# Side-chain edits in a minibinder for an XRE-family regulator

Our target is a DNA-binding transcriptional regulator with an XRE-family HTH domain, from Pseudomonadota.

Here is its sequence: MKPRTLTADERETALMALLRQLIQGNLTEGQLLRTLRREVLSLSQGDYADLVGISRRTLSDIERDTGNASLATMNRVFRPLGLRVGVLPRQPALLGRLLAEDGKQIEPTKKGN

And here is the starting minibinder: SDPNETPQQKKERKAKVARTILSYQEDQLEKNLKKIAAVEALLAKDPNHKANQRRHARLLQQRKDIKEVMAHLKAHIAGIFA

This is the structural model for those sequences.
């Protein structure tokens, strides 16, 4: 069952939640891409593959974490979402410290007008 | 996709897909521009605040990135109907 069309704020909240799961190691890049395509944008594999200029088979392989997609191809499929593939610390303590420092906000300007 | 899709139906489907993503990027740009205005107001009152200077630079880079993605999507849409 598919819920109602997401608002812009709901899409941003969903994206942030998924990115947190990715960073914590609970989601792969392929699973992130599939979820954003299906749940946030409501686009079929065929339509998304056409947009980014790859075959549907290649997109399916990427979303299932199989195949041999290059870094360039991975960045190409994430670019319409405003994302790129990067590296993260393997050490959980270092990652936790990095995220805690970056996540502090003194004023909630991004939520209110 | 529909295997019996006409060429015109295919163009319309491709344009709808690109416009969906373009709309998502337009929402992101609007939010980004509001954040830039807010941090610029803070810097007008305290120009030497290092954390806000860094936040400002990141927001300006994000604006550039969003506009580049939007430009590619617009060119893609134009190419569908050329």
């Amino acid at each position: 069952m598919k819920p109602r069309t997401l608002t812009a704020d709901e899409r941003e909240t969903a994206l942030m939640a998924l990115l947190r799961q990715l960073i914590q190691g609970n989601l792969t890049e392929g699973q992130l891409l599939r979820t954003l395509r299906r749940e946030v944008l409501s686009l079929s594999q065929g339509d998304y593959a056409d947009l980014v200029g790859i075959s549907r088979r290649t997109l399916s392989d990427i979303e299932r974490d199989t195949g041999n997609a290059s870094l360039a191809t991975m960045n190409r499929v994430f670019r319409p979402l405003g994302l790129r593939v990067g590296v993260l610390p393997r050490q959980p303590a270092l990652l936790g410290r990095l995220l805690a420092e970056d996540g502090k906000q003194i004023e909630p300007t991004k939520k209110g007008n | 996709s529909d295997p019996n899709e006409t060429p015109q139906q295919k163009k319309e489907r491709k344009a709808k897909v690109a416009r969906t993503i373009l709309s998502y990027q337009e929402d992101q740009l609007e939010k980004n521009l509001k954040k830039i205005a807010a941090v610029e107001a803070l810097l007008a009152k305290d120009p030497n605040h290092k954390a806000n200077q860094r936040r400002h630079a990141r927001l300006l880079q994000q604006r550039k990135d969003i506009k580049e993605v939007m430009a590619h999507l617009k060119a893609h849409i134009a190419g569908i109907f050329a």

Every structure and every effect on binding that I describe is a computational prediction, not a measurement.

## Y24F

We begin on the binder's first helix, where Y24 rests against the target's R11, L41 and L81. Y24F removes its hydroxyl, and predicted affinity is maintained. The phenylalanine keeps those partners and also meets target V40, which suggests that the ring does the work. The starting design remains the parent, the best design so far, on which we build.

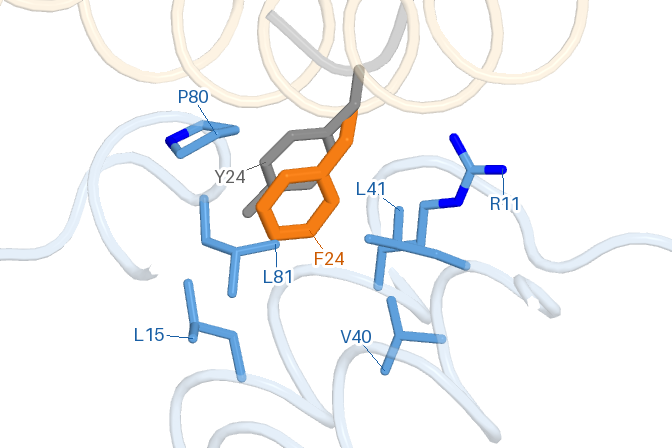
Y24F near target R11, V40, L41 and L81, with the old side chain in gray, the new one in orange and the target's residues in blue. The close-ups each come from a single predicted structure, whose polar contacts are dashed; the discussion ignores those that don't recur across predictions.

## I21M

A turn away, binder I21 sits in a hydrophobic patch formed by target L41, L43, Y48, L51 and P80. Given I21M, the binder is expected to bind much as before. Methionine keeps L41, L51 and P80 but lets go of L43 and Y48, so the patch seems to accept more than one nonpolar shape. We keep the parent.

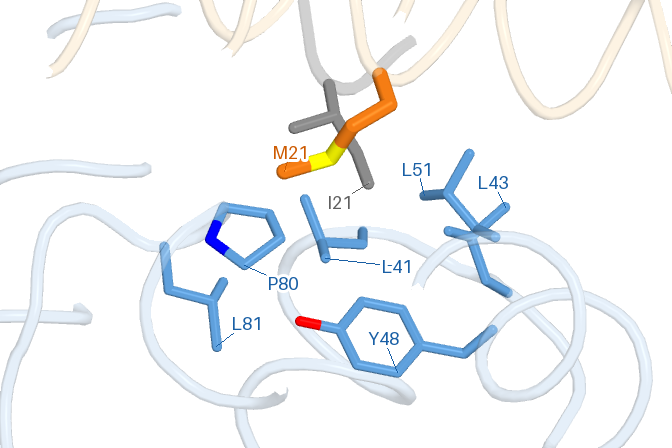
I21M among target L41, L43, Y48, L51 and P80.

## K31V

Farther along the first helix, K31 lies against target A8 and E12 and forms salt bridges with D9 and E12. We try K31V, and the prediction reads: probably a far better binder.

Valine gives up the salt bridges but still touches A8 and E12. Around it, binder D27 now meets target R11, binder E30 meets A8, and binder K34 takes over the pairing with D9. Exposed salt bridges often earn little, because water competes for the charges, and a compact side chain may let this stretch of helix settle closer. This variant becomes the parent.

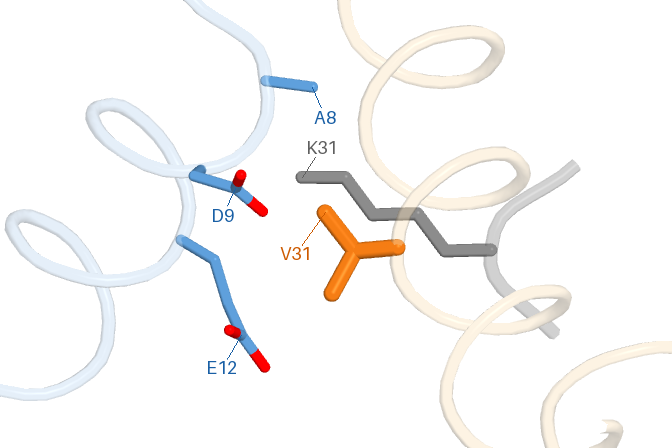
K31V beside target A8, D9 and E12.

## E30K

Next door, binder E30 leans on target A8. Once E30K reverses its charge, the binder is predicted to be neither tighter nor weaker. The lysine finds no lasting partner on the target, so the contact with A8 is probably worth little. E30 stays.

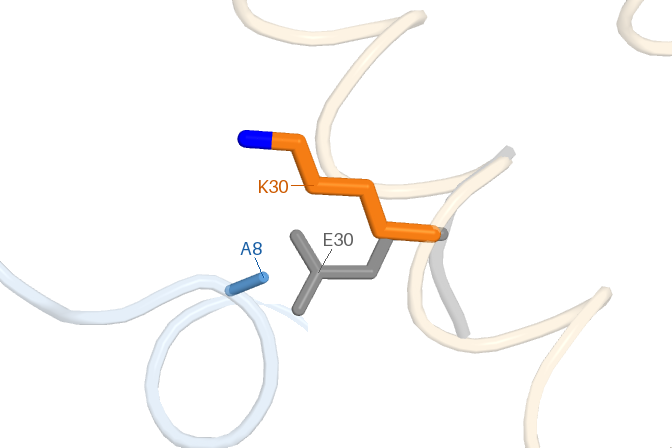
E30K with target A8.

## H72E

On the binder's second helix, H72 only grazes target R79. In terms of predicted binding, H72E is an improvement over the parent. Glutamate forms a salt bridge with R79, and the likely gain comes from offering that arginine a full negative charge in place of a mostly neutral ring. We carry H72E forward.

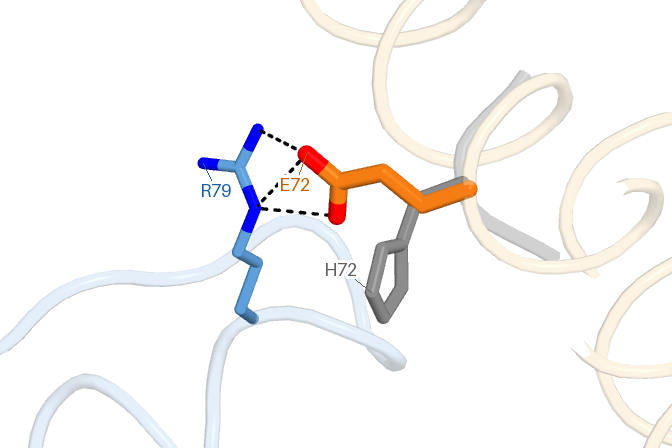
H72E with target R79.

## R13E and Q28R

This variant changes the first helix at R13, which forms a salt bridge with target D47, and at Q28, which just brushes target L15. The model says that R13E with Q28R greatly weakens the interface.

E13 puts a negative charge beside D47, while R28 only skims target L81 and G82. Binder K14 also loses its salt bridge to target D50, and binder H76 comes off target L51. Turning attraction into repulsion is the natural suspect, although the paired edits keep us from assigning blame. Neither is kept.

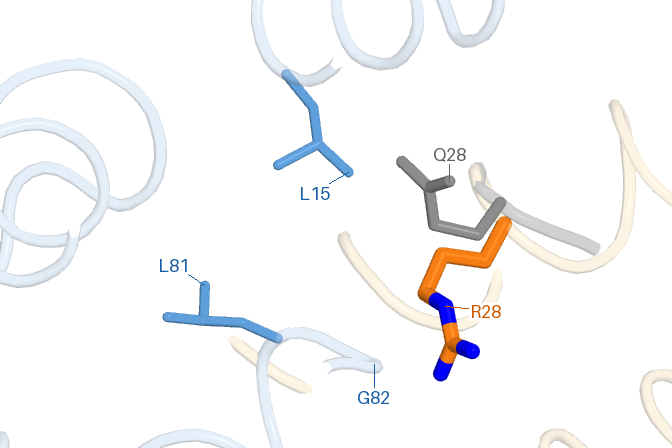
Q28R near target L15, L81 and G82.

## Q28L

Now we edit binder Q28 alone, starting from the same faint contact with target L15. We make Q28L, and computed affinity holds steady. Leucine hardly reaches target L81 and G82, perhaps burying too little surface to matter. Binder Y24 gains a hydrogen bond to the L81 backbone and binder V31 meets target D9, without evident benefit. The parent stands.

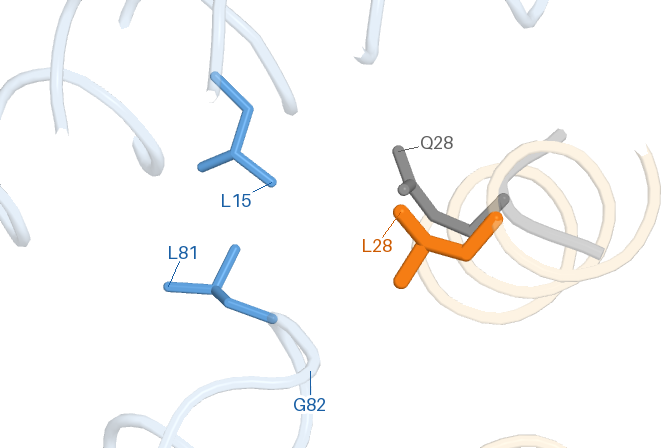
Q28L near target L15, L81 and G82.

## D27Y

D27, on the binder's first helix, touches target A8 and R11 and forms a salt bridge with that arginine. If the binder is given D27Y, it is predicted to bind worse. Tyrosine still touches both residues, but the salt bridge goes, as does the contact between binder H76 and target L51. Lost charge or added bulk could be responsible, and this variant alone cannot tell us which. We keep D27.

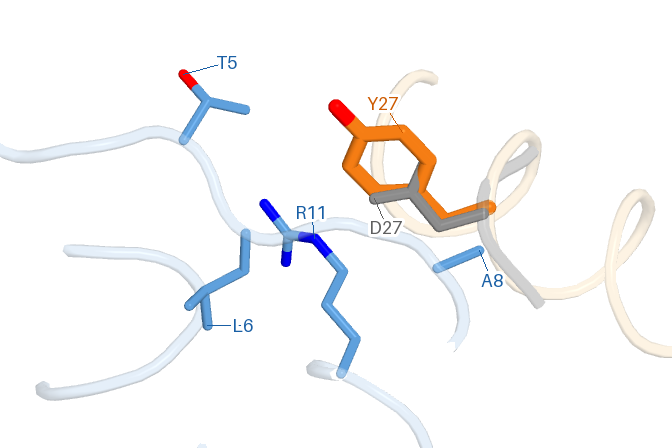
D27Y beside target T5, L6, A8 and R11.

## K14R and I21V

Also on the first helix, K14 pairs with target D50, and I21 spans target L41, L43, Y48, L51 and P80. For K14R together with I21V, the computed verdict is a probable gain in binding.

Arginine keeps the salt bridge and also lies against D50, while the smaller valine touches only L51 and P80. Arginine's broad charged head may suit D50, or valine may fit the patch with less strain; we cannot separate the two. Both edits enter the new parent.

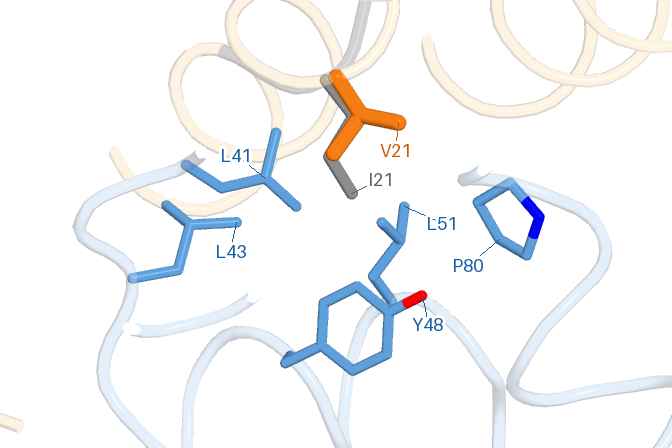
I21V among target L41, L43, Y48, L51 and P80.

## K35Y and H76Y

Here we put a tyrosine on each binder helix. K35, on the first, forms a salt bridge with target E12, and H76, on the second, rests on target L51. Once K35Y and H76Y are introduced, the modelled binding becomes weaker.

Y35 touches E12 and hydrogen-bonds to it, Y76 stays on L51, and binder V69 loses target P80. A neutral hydrogen bond may be a poor substitute for the charge pair, or the larger ring at 76 may displace the second helix. We drop both edits.

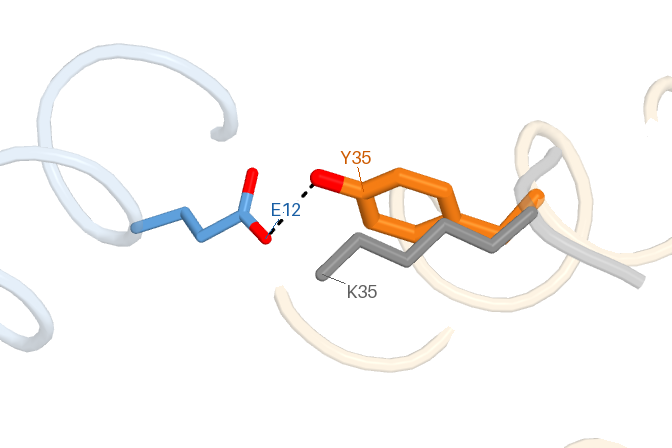
K35Y with target E12.

## Y24F on the current parent

We return to binder Y24, which now lies against target R11, V40, L41 and L81. For predicted binding, Y24F is neither a gain nor a loss. Phenylalanine holds the same partners, and binder Q25 adds a hydrogen bond to the L81 backbone. The hydroxyl looks dispensable in both backgrounds, and the parent keeps its tyrosine.

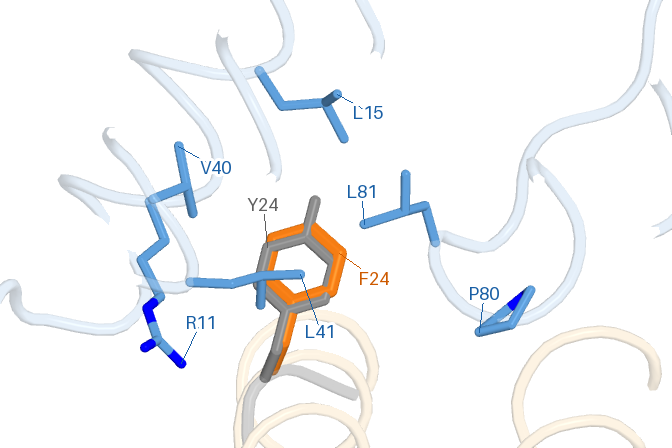
Y24F among target R11, V40, L41 and L81.

## R14K and E68K

Binder R14 lies against target D50 in a salt bridge, while E68, on the second helix, is just within reach of target R79. According to the model, R14K with E68K weakens the interface.

K14 preserves both the packing and the salt bridge with D50, whereas K68 brings a positive charge close to R79. Repulsion there is a plausible cause and would agree with H72E, but losing the arginine at 14 may also count. The parent is unchanged.

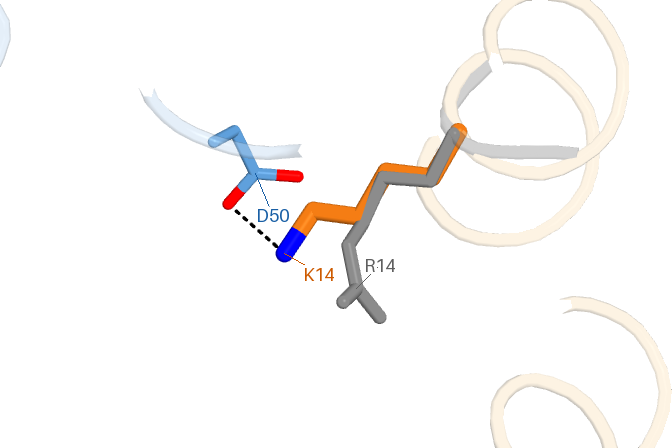
R14K with target D50.

## H49M

H49 sits in the loop between the binder's helices, in glancing contact with target Q105 and T109. We make H49M, and predicted affinity stays about level. Methionine makes no consistent contact with the target, so this loop position probably contributes little. We keep H49.

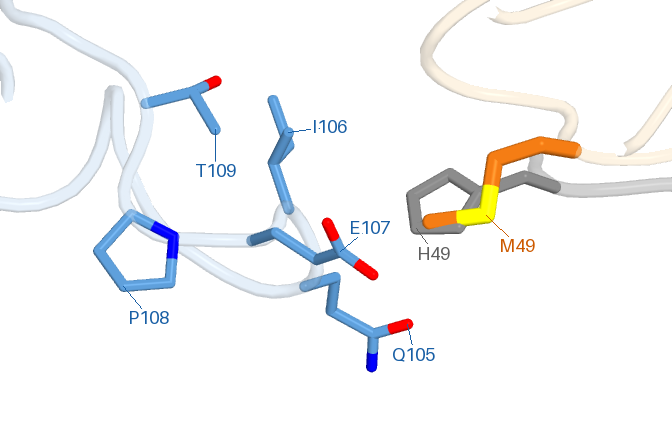
H49M near the target stretch from Q105 to T109.

## V21W

Back on the first helix, V21 nestles against target L51 and P80. Give the binder V21W, and it is expected to bind far worse. The variant cannot be placed reliably on the target, so I have no new contacts to describe. Since isoleucine, methionine and valine are all accommodated, my inference is that tryptophan is too large for the space. V21 stays.

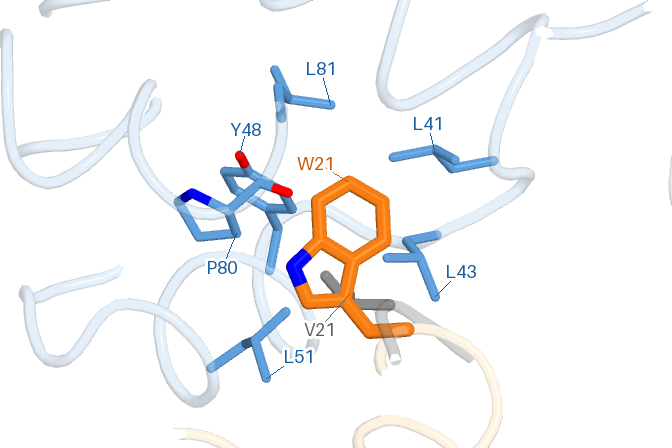
V21W with target L41, L43, Y48, L51 and P80.

## D27S

Binder D27 still touches target A8 and pairs with target R11. For D27S, the prediction reads: probably a neutral change. Serine keeps only the contact with A8, so the salt bridge appears expendable. That helps us interpret D27Y, since both edits remove the charge, and the tyrosine's bulk becomes the likelier problem. The parent retains D27.

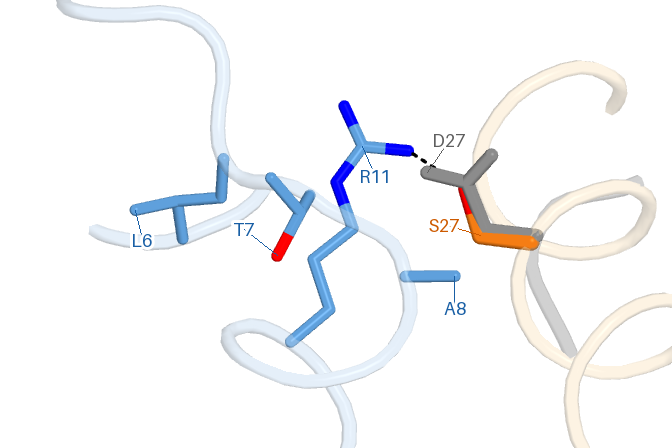
D27S beside target L6, T7, A8 and R11.

## Q28L on the current parent

In this parent, binder Q28 hovers at the edge of target R11, E12 and L15. With Q28L in place, the modelled binding is neither tighter nor weaker. This time leucine does settle against E12 and L15, and the contacts don't explain why that brings no gain. We keep Q28.

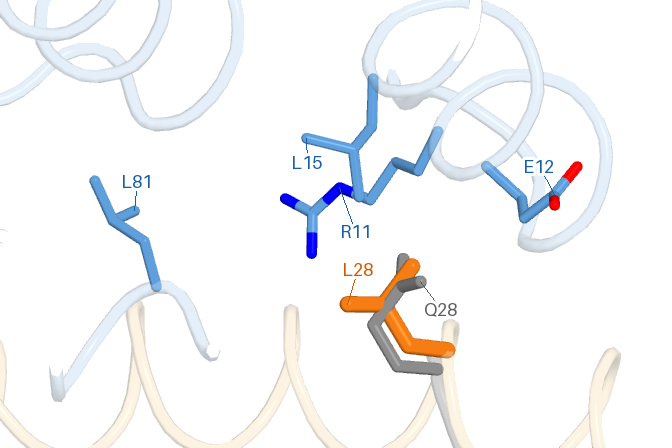
Q28L near target R11, E12, L15 and L81.

## V69F

On the second helix, binder V69 lies against target R79 and P80. In terms of computed binding, V69F is on a par with the parent. Phenylalanine meets the same residues, which suggests there is room for a ring but little more for it to grip. V69 stays.

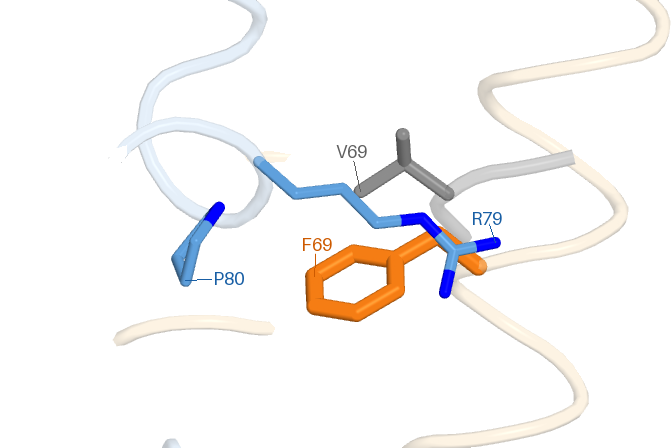
V69F beside target R79 and P80.

## K14R, I21V, K31V and H72E together

The best design in this series carries K14R, I21V, K31V and H72E. It is predicted to bind far better than the starting design, and its interface is modelled with confidence.

Here is its sequence: SDPNETPQQKKERRAKVARTVLSYQEDQLEVNLKKIAAVEALLAKDPNHKANQRRHARLLQQRKDIKEVMAELKAHIAGIFA

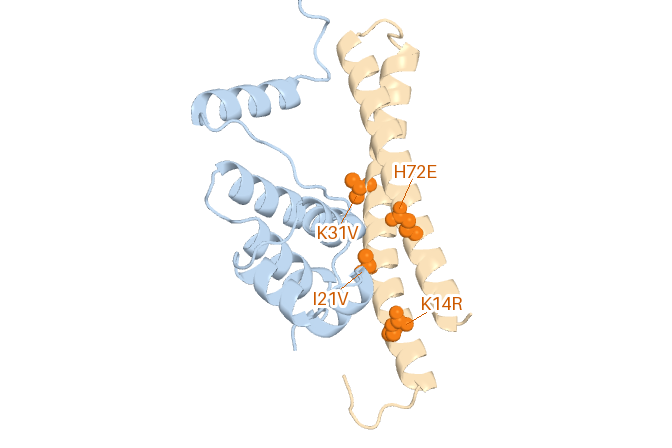
The whole final complex, with the target in pale blue, the binder in pale orange and the side chains changed by K14R, I21V, K31V and H72E as orange spheres.

So what does this target want? The predictions favor a nonpolar center on the binder's first helix, where V17, T20, V21 and Y24 cover target V40, L41, L43, L51, P80 and L81, and binder Q25 hydrogen-bonds to the P80 backbone. Position 21 suits a modest hydrophobic side chain, and position 24 takes tyrosine or phenylalanine. At 31, facing target A8 and E12, compact valine is strongly preferred to lysine.

Around that center, the predictions favor complementary charges: binder R13, R14 and K35 opposite target D47, D50 and E12, and binder E72 opposite target R79. Only E72 is tested in isolation, so the case for the others rests on paired edits. Binder V69 and H76 add packing from the second helix, while positions 30, 49 and 69 tolerate the replacements we try, as 28 does leucine.

What the predictions advise against is tryptophan at 21, a bulky ring at 27, tyrosines at 35 and 76 together and, most likely, a like charge beside target D47 or R79.